Designing an antibody Fv against flagellar protein FliT

The starting design is an antibody Fv that sits across a helical face of FliT, a flagellar protein from Bacillaceae. Every structure and outcome here is computed, and none comes from an experiment.

Target: MSTLDSLFMVTEELLDLLSLPIEKEKREEAIERINSLLDSRDNLIADIKPPYTEKEKQLGAEIVRMNKIIDAKLAEIKLEIQTDLALVKKGKTISKKYTNPYQVGPADGMFFDKRK

Starting design: VH: QVQLVQSGAEVKKPGSSVKVSCKASGGLSNDDIISWVRQAPGQGLEYLGEVILIIDETNYNKKFKGRVTITADKSTSTAYMELSSLRSEDTAVYYCARGGVKGYGGLNALAYWGQGTMVTVSS VL: DVVMTQSPLSLPVTLGQPASISCRSSQSVPEILTKMSINWFQQRPGQSPRRLIYKLSNRASGVPDRFSGSGSGTDFTLKISRVEAEDVGVYYCMQSLNGRPTFGQGTKLEIK

Backbone model:
Amino acid sequence: MSTLDSLFMVTEELLDLLSLPIEKEKREEAIERINSLLDSRDNLIADIKPPYTEKEKQLGAEIVRMNKIIDAKLAEIKLEIQTDLALVKKGKTISKKYTNPYQVGPADGMFFDKRK
Amino acid sequence: QVQLVQSGAEVKKPGSSVKVSCKASGGLSNDDIISWVRQAPGQGLEYLGEVILIIDETNYNKKFKGRVTITADKSTSTAYMELSSLRSEDTAVYYCARGGVKGYGGLNALAYWGQGTMVTVSS
Amino acid sequence: DVVMTQSPLSLPVTLGQPASISCRSSQSVPEILTKMSINWFQQRPGQSPRRLIYKLSNRASGVPDRFSGSGSGTDFTLKISRVEAEDVGVYYCMQSLNGRPTFGQGTKLEIK
Repeated sequence: MSTLDSLFMVTEELLDLLSLPIEKEKREEAIERINSLLDSRDNLIADIKPPYTEKEKQLGAEIVRMNKIIDAKLAEIKLEIQTDLALVKKGKTISKKYTNPYQVGPADGMFFDKRK
Repeated sequence: QVQLVQSGAEVKKPGSSVKVSCKASGGLSNDDIISWVRQAPGQGLEYLGEVILIIDETNYNKKFKGRVTITADKSTSTAYMELSSLRSEDTAVYYCARGGVKGYGGLNALAYWGQGTMVTVSS
Repeated sequence: DVVMTQSPLSLPVTLGQPASISCRSSQSVPEILTKMSINWFQQRPGQSPRRLIYKLSNRASGVPDRFSGSGSGTDFTLKISRVEAEDVGVYYCMQSLNGRPTFGQGTKLEIK
């Protein structure tokens, strides 16, 4: 299995994960999984070098197509988390929500720092 | 799951254009990919193109050489396909089909289809 | 573009018997892409097409388990283990490599 085959598999797994609704109760777990997959991709990308065979070009084209959708999905999730965090801060003045299991960990840079 | 409902049959003269609509009664979201496929009488299926809503990008079958324009309007939950410079060979039933990025199986599975719109091009 | 060639184009079958439809692509692709790109559709008389199989072998929702898809390399197969009257129609394979889907010519399944 080539490095590019492995990158394709991890990329497809990331896209499938991002295509599922993320319940607020499971958000922290999902973010950890997303970051793990992004780390795996970064490690694989570091080993990919031209020139490419025809099969590698075909595979790369599909990865590029998936990456566009992945990037848009990550942007949506980041905005969703930022919006929810703003609502939690607003709600704190009314009631203390320290038992809230939906509090999302640090959102800034979590996804996008893995893209270097 | 909701239906894709297409606009009614059209009769057009050669050289004109046709714009077929496809309404998703349950709504269109960023998770949708809307594809267009046609079927000439007694013939097989032919892919025209798609719009990928989350990235607002289109892909077209090069056979049509820029004659096809595909758009979507999330506010009206409607996708459109416009075919210009019509020829008699463009006589076909035009289908919209809905897929999505969820489970990106087969890179657009065309999972759900509209009822079809007959377009007849005659002089 | 990838040409998908179906065989047979006409398939008369006795009710209750198995049916097998072959599809061959003009290009070999990495096995990972084969699994992603191969789909099968059914079009009953007077109806729109519906998806039967995606990602080579996965049945779409509501598709009976008598339908199965398989294949590798350039050769793909749709099998119906026991043909029923409602299975009459035209069957299409499709590949979706590089965002440029292409369909086979169709196989017309009829009850003899």

Binder residues are marked HC (heavy chain) or LC (light chain), and unmarked residues belong to the target. Numbering is sequential along each chain.

LC I32, LC L33 and LC M36 gather around F8, while HC I54, HC V101 and HC Y104 meet I69. Salt bridges accompany these hydrophobic contacts, including HC D31 to K73, HC E57 to K68 and LC K55 to E12. This design is the first lead.

1. Problem: HC V101 touches I69 and makes a backbone hydrogen bond to S19, which HC K102 also rests against. What follows from swapping HC V to Y at position 101 and HC K to G at position 102? Solution: Predicted affinity rises, and this variant becomes the current lead. Both new residues only graze the target, but the HC G103 backbone gains a hydrogen bond to D16. Glycine may help the loop settle, though neither swap is tested alone.

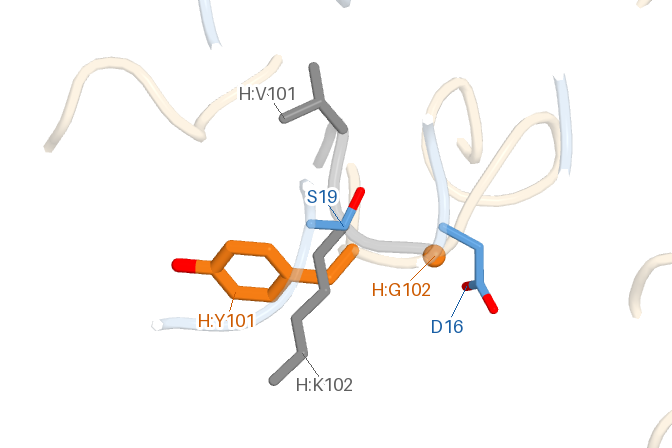
HC V to Y at position 101 and K to G at position 102 near D16 and S19, with old side chains gray, new ones orange and target residues blue. Dashes in these pictures mark polar contacts in a single prediction; the text goes by what most predictions agree on, which may be fewer bonds.

2. Problem: HC N30 hydrogen-bonds to E76, and LC G99 brushes R65. How do HC N to R at position 30 and LC G to R at position 99 fare? Solution: The variant is predicted to bind worse, so the lead stays. HC R30 forms a salt bridge with E76, but LC R99 lies against R65, where repulsion between like charges may outweigh that gain.

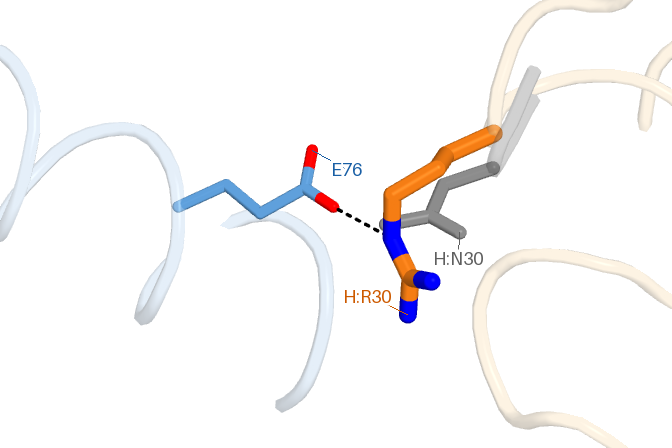
HC N to R at position 30, beside E76.

3. Problem: HC E57 pairs with K68, while LC S28 skims K55 and Q58. What happens with HC E to W at position 57 and LC S to W at position 28? Solution: Computed binding goes down sharply, and no reliable pose emerges. Losing the salt bridge and adding two bulky rings are both plausible causes.

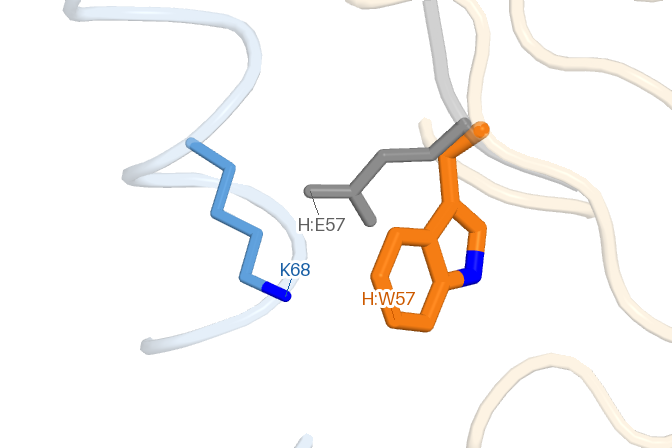
HC E to W at position 57, overlaid on the earlier pose near K68.

4. Problem: The HC G103 backbone bonds to D16, and LC V29 just reaches Q58. What do HC G to Y at position 103 and LC V to N at position 29 do? Solution: Predicted binding is about the same, and neither swap is kept. The tyrosine only grazes D16 and S19, and the asparagine remains marginal. New packing between HC N30 and E76 may offset the lost bond.

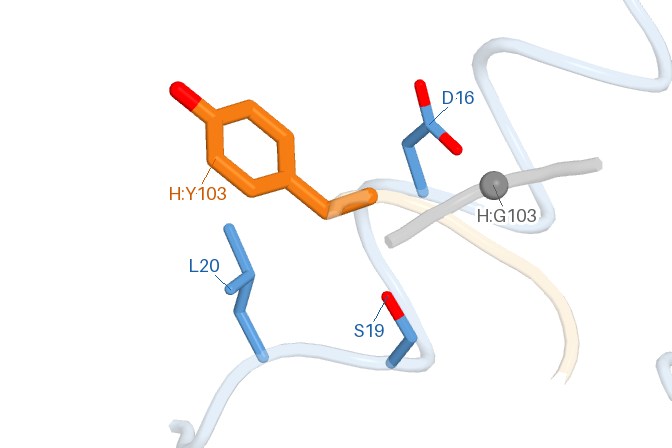
HC G to Y at position 103, with D16, S19 and L20.

5. Problem: HC G105 has no lasting contact, and LC G99 lightly touches R65. What comes of HC G to H at position 105 and LC G to W at position 99? Solution: The modelled interface deteriorates greatly. The histidine meets L15 and hydrogen-bonds to D16, and the tryptophan covers A61 and R65, but HC G103 loses its bond to D16. One or both glycines may support loop shapes worth more than added contacts.

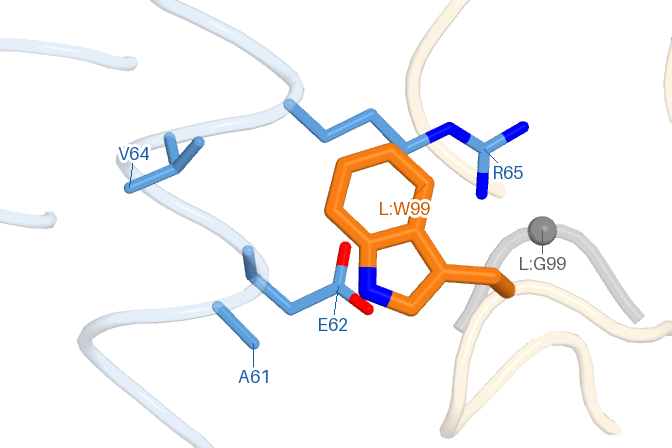
LC G to W at position 99, with A61, E62, V64 and R65.

6. Problem: HC Y104 now nestles among F8, E12, E62 and M66, hydrogen-bonding to E62 and, through its backbone, to E12. LC R100 has no stable contact. What is the effect of HC Y to F at position 104 and LC R to L at position 100? Solution: Predicted binding is far weaker. The phenylalanine merely brushes D16, and the leucine stays out of steady contact. HC I52 loses its packing against I69, and LC N98 its bond to E62. The tyrosine hydroxyl probably anchors the ring, although the LC swap may contribute.

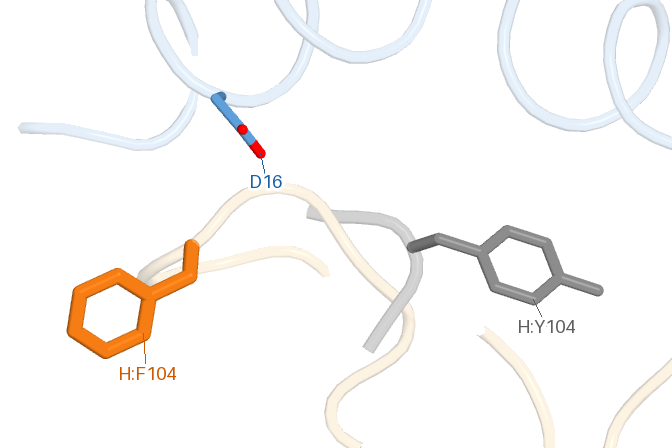
HC Y to F at position 104, with D16.

7. Problem: HC D31 forms a salt bridge with K73, and LC L33 fits among F8, Q58, L59 and E62. How does the design respond to HC D to Q at position 31 and LC L to I at position 33? Solution: Predicted affinity falls. The salt bridge becomes a hydrogen bond, and the differently branched isoleucine misses Q58. These losses seem to outweigh new HC Y101 bonds to S19 and R65 and HC N30 packing against E76.

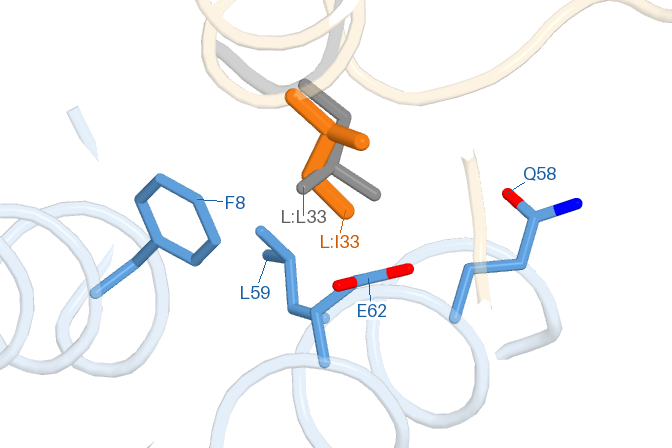
LC L to I at position 33, with F8, Q58, L59 and E62.

8. Problem: HC G102 skims E12, D16 and S19, while LC L33 contacts F8, Q58, L59 and E62. What about HC G to H at position 102 and LC L to Q at position 33? Solution: This variant is predicted to bind much worse. The histidine grazes S19 and L20, and the glutamine keeps only F8 and L59. HC G103 lets go of D16, and LC P30 of K55. A polar amide probably suits this hydrophobic patch poorly, and histidine may disturb the HC loop.

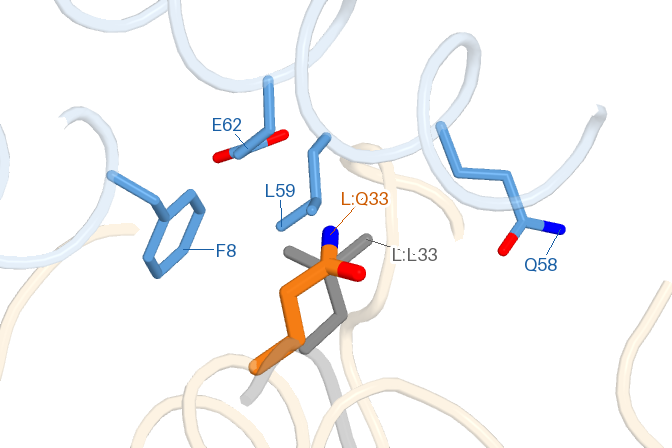
LC L to Q at position 33, with F8, Q58, L59 and E62.

9. Problem: HC Y101 scarcely reaches S19, and the LC N98 backbone bonds to E62. Where do HC Y to I at position 101 and LC N to H at position 98 take the design? Solution: Computed binding goes up, making this the current lead. The isoleucine rests against S19 and I69, while the histidine keeps the backbone bond and adds packing and a side-chain hydrogen bond to E62. Either gain could compensate for HC I54 leaving E76.

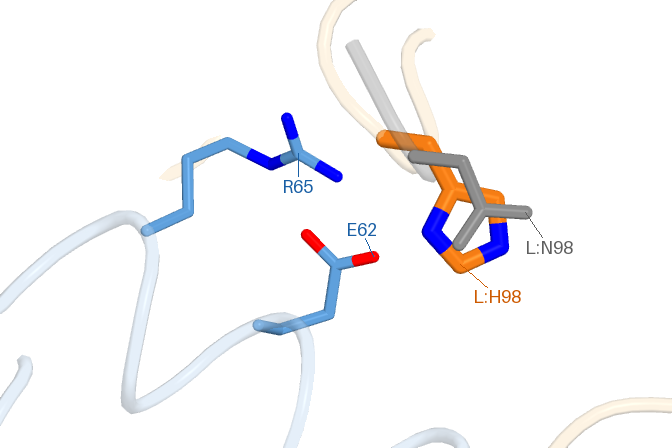
LC N to H at position 98, with E62 and R65.

10. Problem: HC I52 leans on I69, and LC L33 on F8, Q58, L59 and E62. What results from HC I to L at position 52 and LC L to H at position 33? Solution: The modelled interface deteriorates. HC L52 still meets I69, but the histidine hardly touches F8 and L59, and HC Y104 loses F8 and E62. This suggests that LC L33 helps seat that tyrosine.

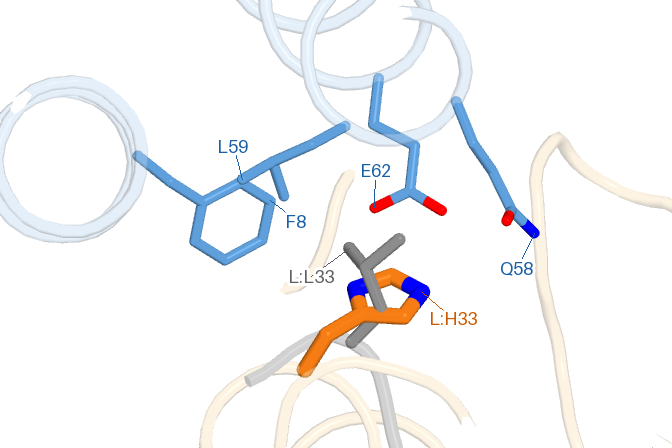
LC L to H at position 33, with F8, Q58, L59 and E62.

11. Problem: HC E57 pairs with K68, and HC Y104 lies against F8, E62 and M66, hydrogen-bonding to E62. How do HC E to Y at position 57 and HC Y to N at position 104 play out? Solution: Predicted affinity falls steeply, and the binder cannot be placed with confidence. Removing both a salt bridge and a well-seated ring is the likely cause.

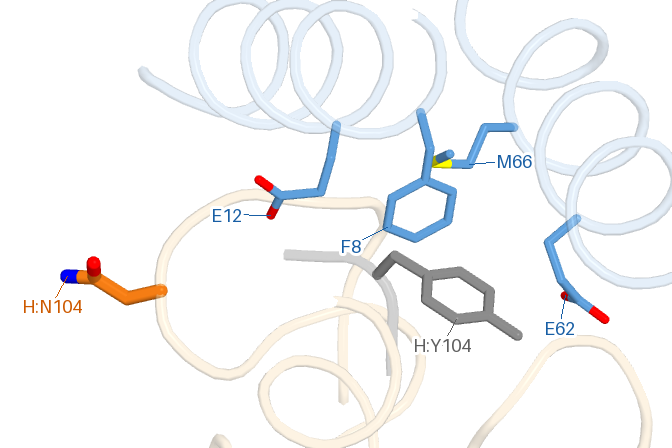
HC Y to N at position 104, overlaid on the earlier pose with F8, E12, E62 and M66.

12. Problem: HC G100 makes no consistent contact, while LC H98 packs against and hydrogen-bonds to E62. What follows HC G to P at position 100 and LC H to L at position 98? Solution: Predicted binding is much weaker, with no trustworthy pose to inspect. Proline restricts the backbone and may distort the loop carrying HC Y104.

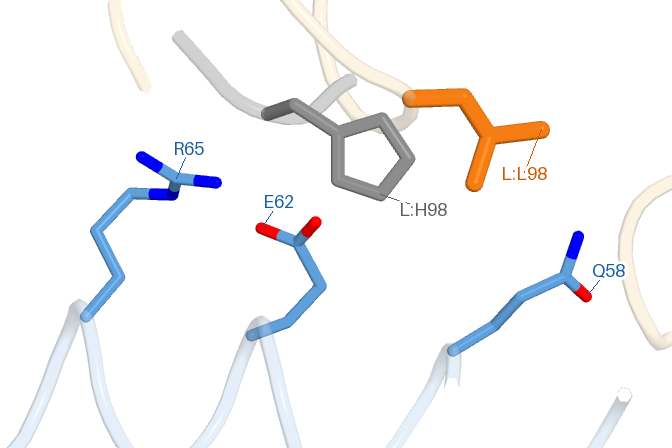
LC H to L at position 98, overlaid on the earlier pose with Q58, E62 and R65.

13. Problem: HC G102 now brushes L15, D16 and S19, and LC L33 still meets F8, Q58, L59 and E62. What do HC G to H at position 102 and LC L to W at position 33 bring? Solution: Computed binding goes down a long way, leaving the pose uncertain. Tryptophan may be too large for leucine's space, but the histidine also appears in variant 8 and could share the blame.

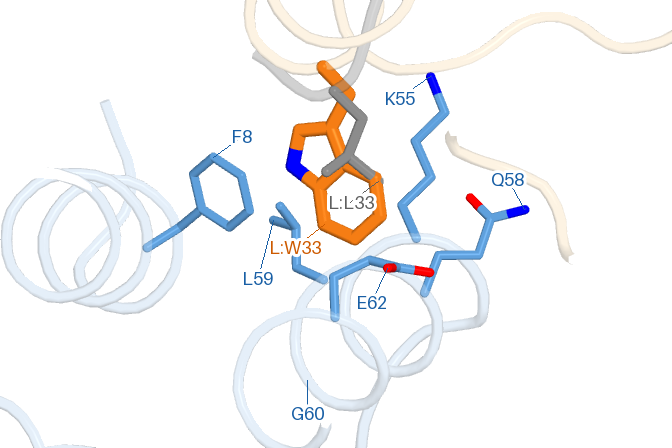
LC L to W at position 33, overlaid on the earlier pose near F8, Q58, L59 and E62.

14. Problem: LC V29 grazes Q58, and LC H98 engages E62 through backbone and side chain. What happens with LC V to P at position 29 and LC H to L at position 98? Solution: Predicted affinity is essentially unchanged, and the current lead stays. The proline skims K55 and Q58, while the leucine keeps the packing and backbone bond to E62. The side-chain bond looks dispensable here, pointing to the HC proline as the likelier trouble in variant 12.

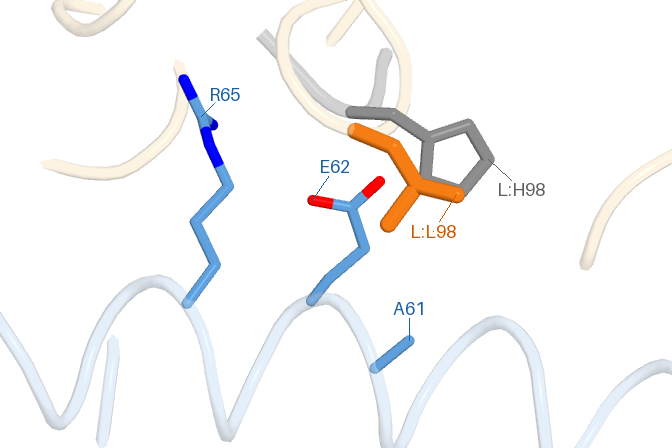
LC H to L at position 98, with A61, E62 and R65.

15. Problem: LC V29 lightly touches Q58, and LC P101 has no lasting contact. How do LC V to P at position 29 and LC P to R at position 101 fare? Solution: Predicted binding is stronger, and both swaps join the current lead. The proline still only grazes Q58, and the arginine finds no steady target partner, so the contacts do not explain the gain.

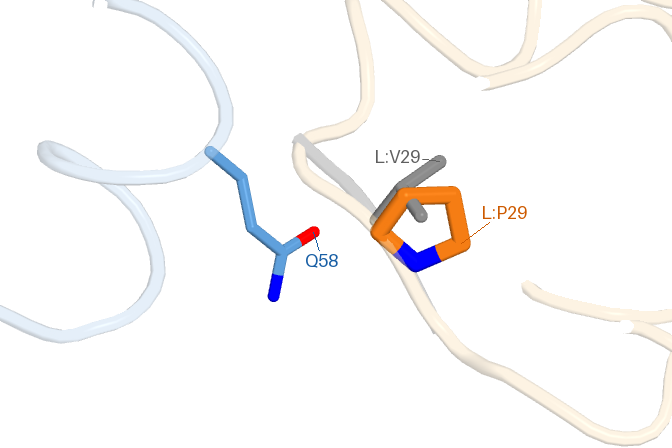
LC V to P at position 29, beside Q58.

16. Problem: HC I101 rests on S19 and I69, while HC Y104 holds F8, E62 and M66. What comes of HC I to S at position 101 and HC Y to I at position 104? Solution: The variant is predicted to bind far worse and is dropped. The serine has no stable contact, the isoleucine meets only E12, and HC G103 loses its bond to D16. The shorter side chains probably cannot reach the hydrophobic surface.

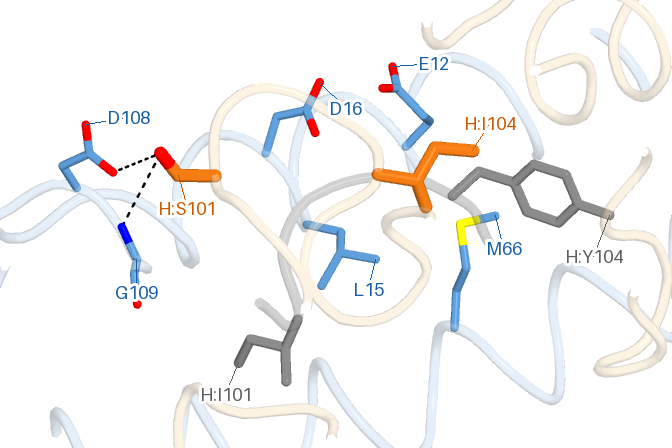
HC Y to I at position 104 and I to S at position 101, with target residues including E12, L15, D16 and M66.

The best design is variant 15, predicted to bind far better than the start, with a confidently modelled interface. It carries HC I101, HC G102, LC P29, LC H98 and LC R101.

Final design: VH: QVQLVQSGAEVKKPGSSVKVSCKASGGLSNDDIISWVRQAPGQGLEYLGEVILIIDETNYNKKFKGRVTITADKSTSTAYMELSSLRSEDTAVYYCARGGIGGYGGLNALAYWGQGTMVTVSS VL: DVVMTQSPLSLPVTLGQPASISCRSSQSPPEILTKMSINWFQQRPGQSPRRLIYKLSNRASGVPDRFSGSGSGTDFTLKISRVEAEDVGVYYCMQSLHGRRTFGQGTKLEIK

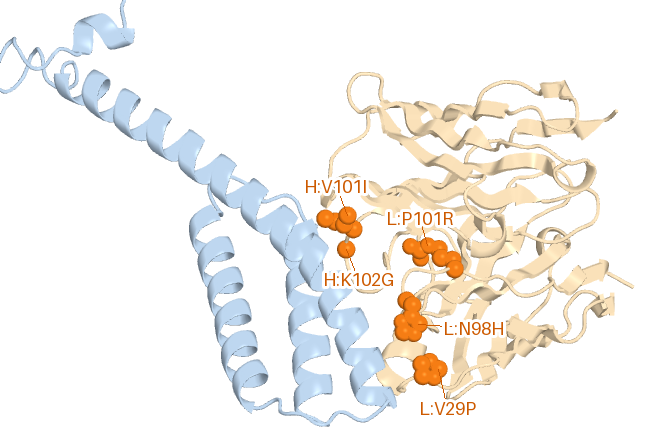
The final complex, with the target pale blue, the binder pale orange and side chains that differ from the start as orange spheres.

The predictions favor a closely fitted cover over F8, L59, M66 and I69. That means leucine at LC 33, tyrosine at HC 104 with its hydroxyl on E62, and aliphatic residues such as HC I52 and HC I101 against I69. Every variant replacing LC L33 or HC Y104 has weaker predicted binding, though each carries a second swap.

Around this core, they favor acids at HC 31 and HC 57 facing K73 and K68, and a residue at LC 98 that packs against E62, such as histidine. They disfavor a positive charge at LC 99 beside R65, and bulky or rigid replacements for the glycines at HC 100, HC 102, HC 105 and LC 99, even when these add contacts.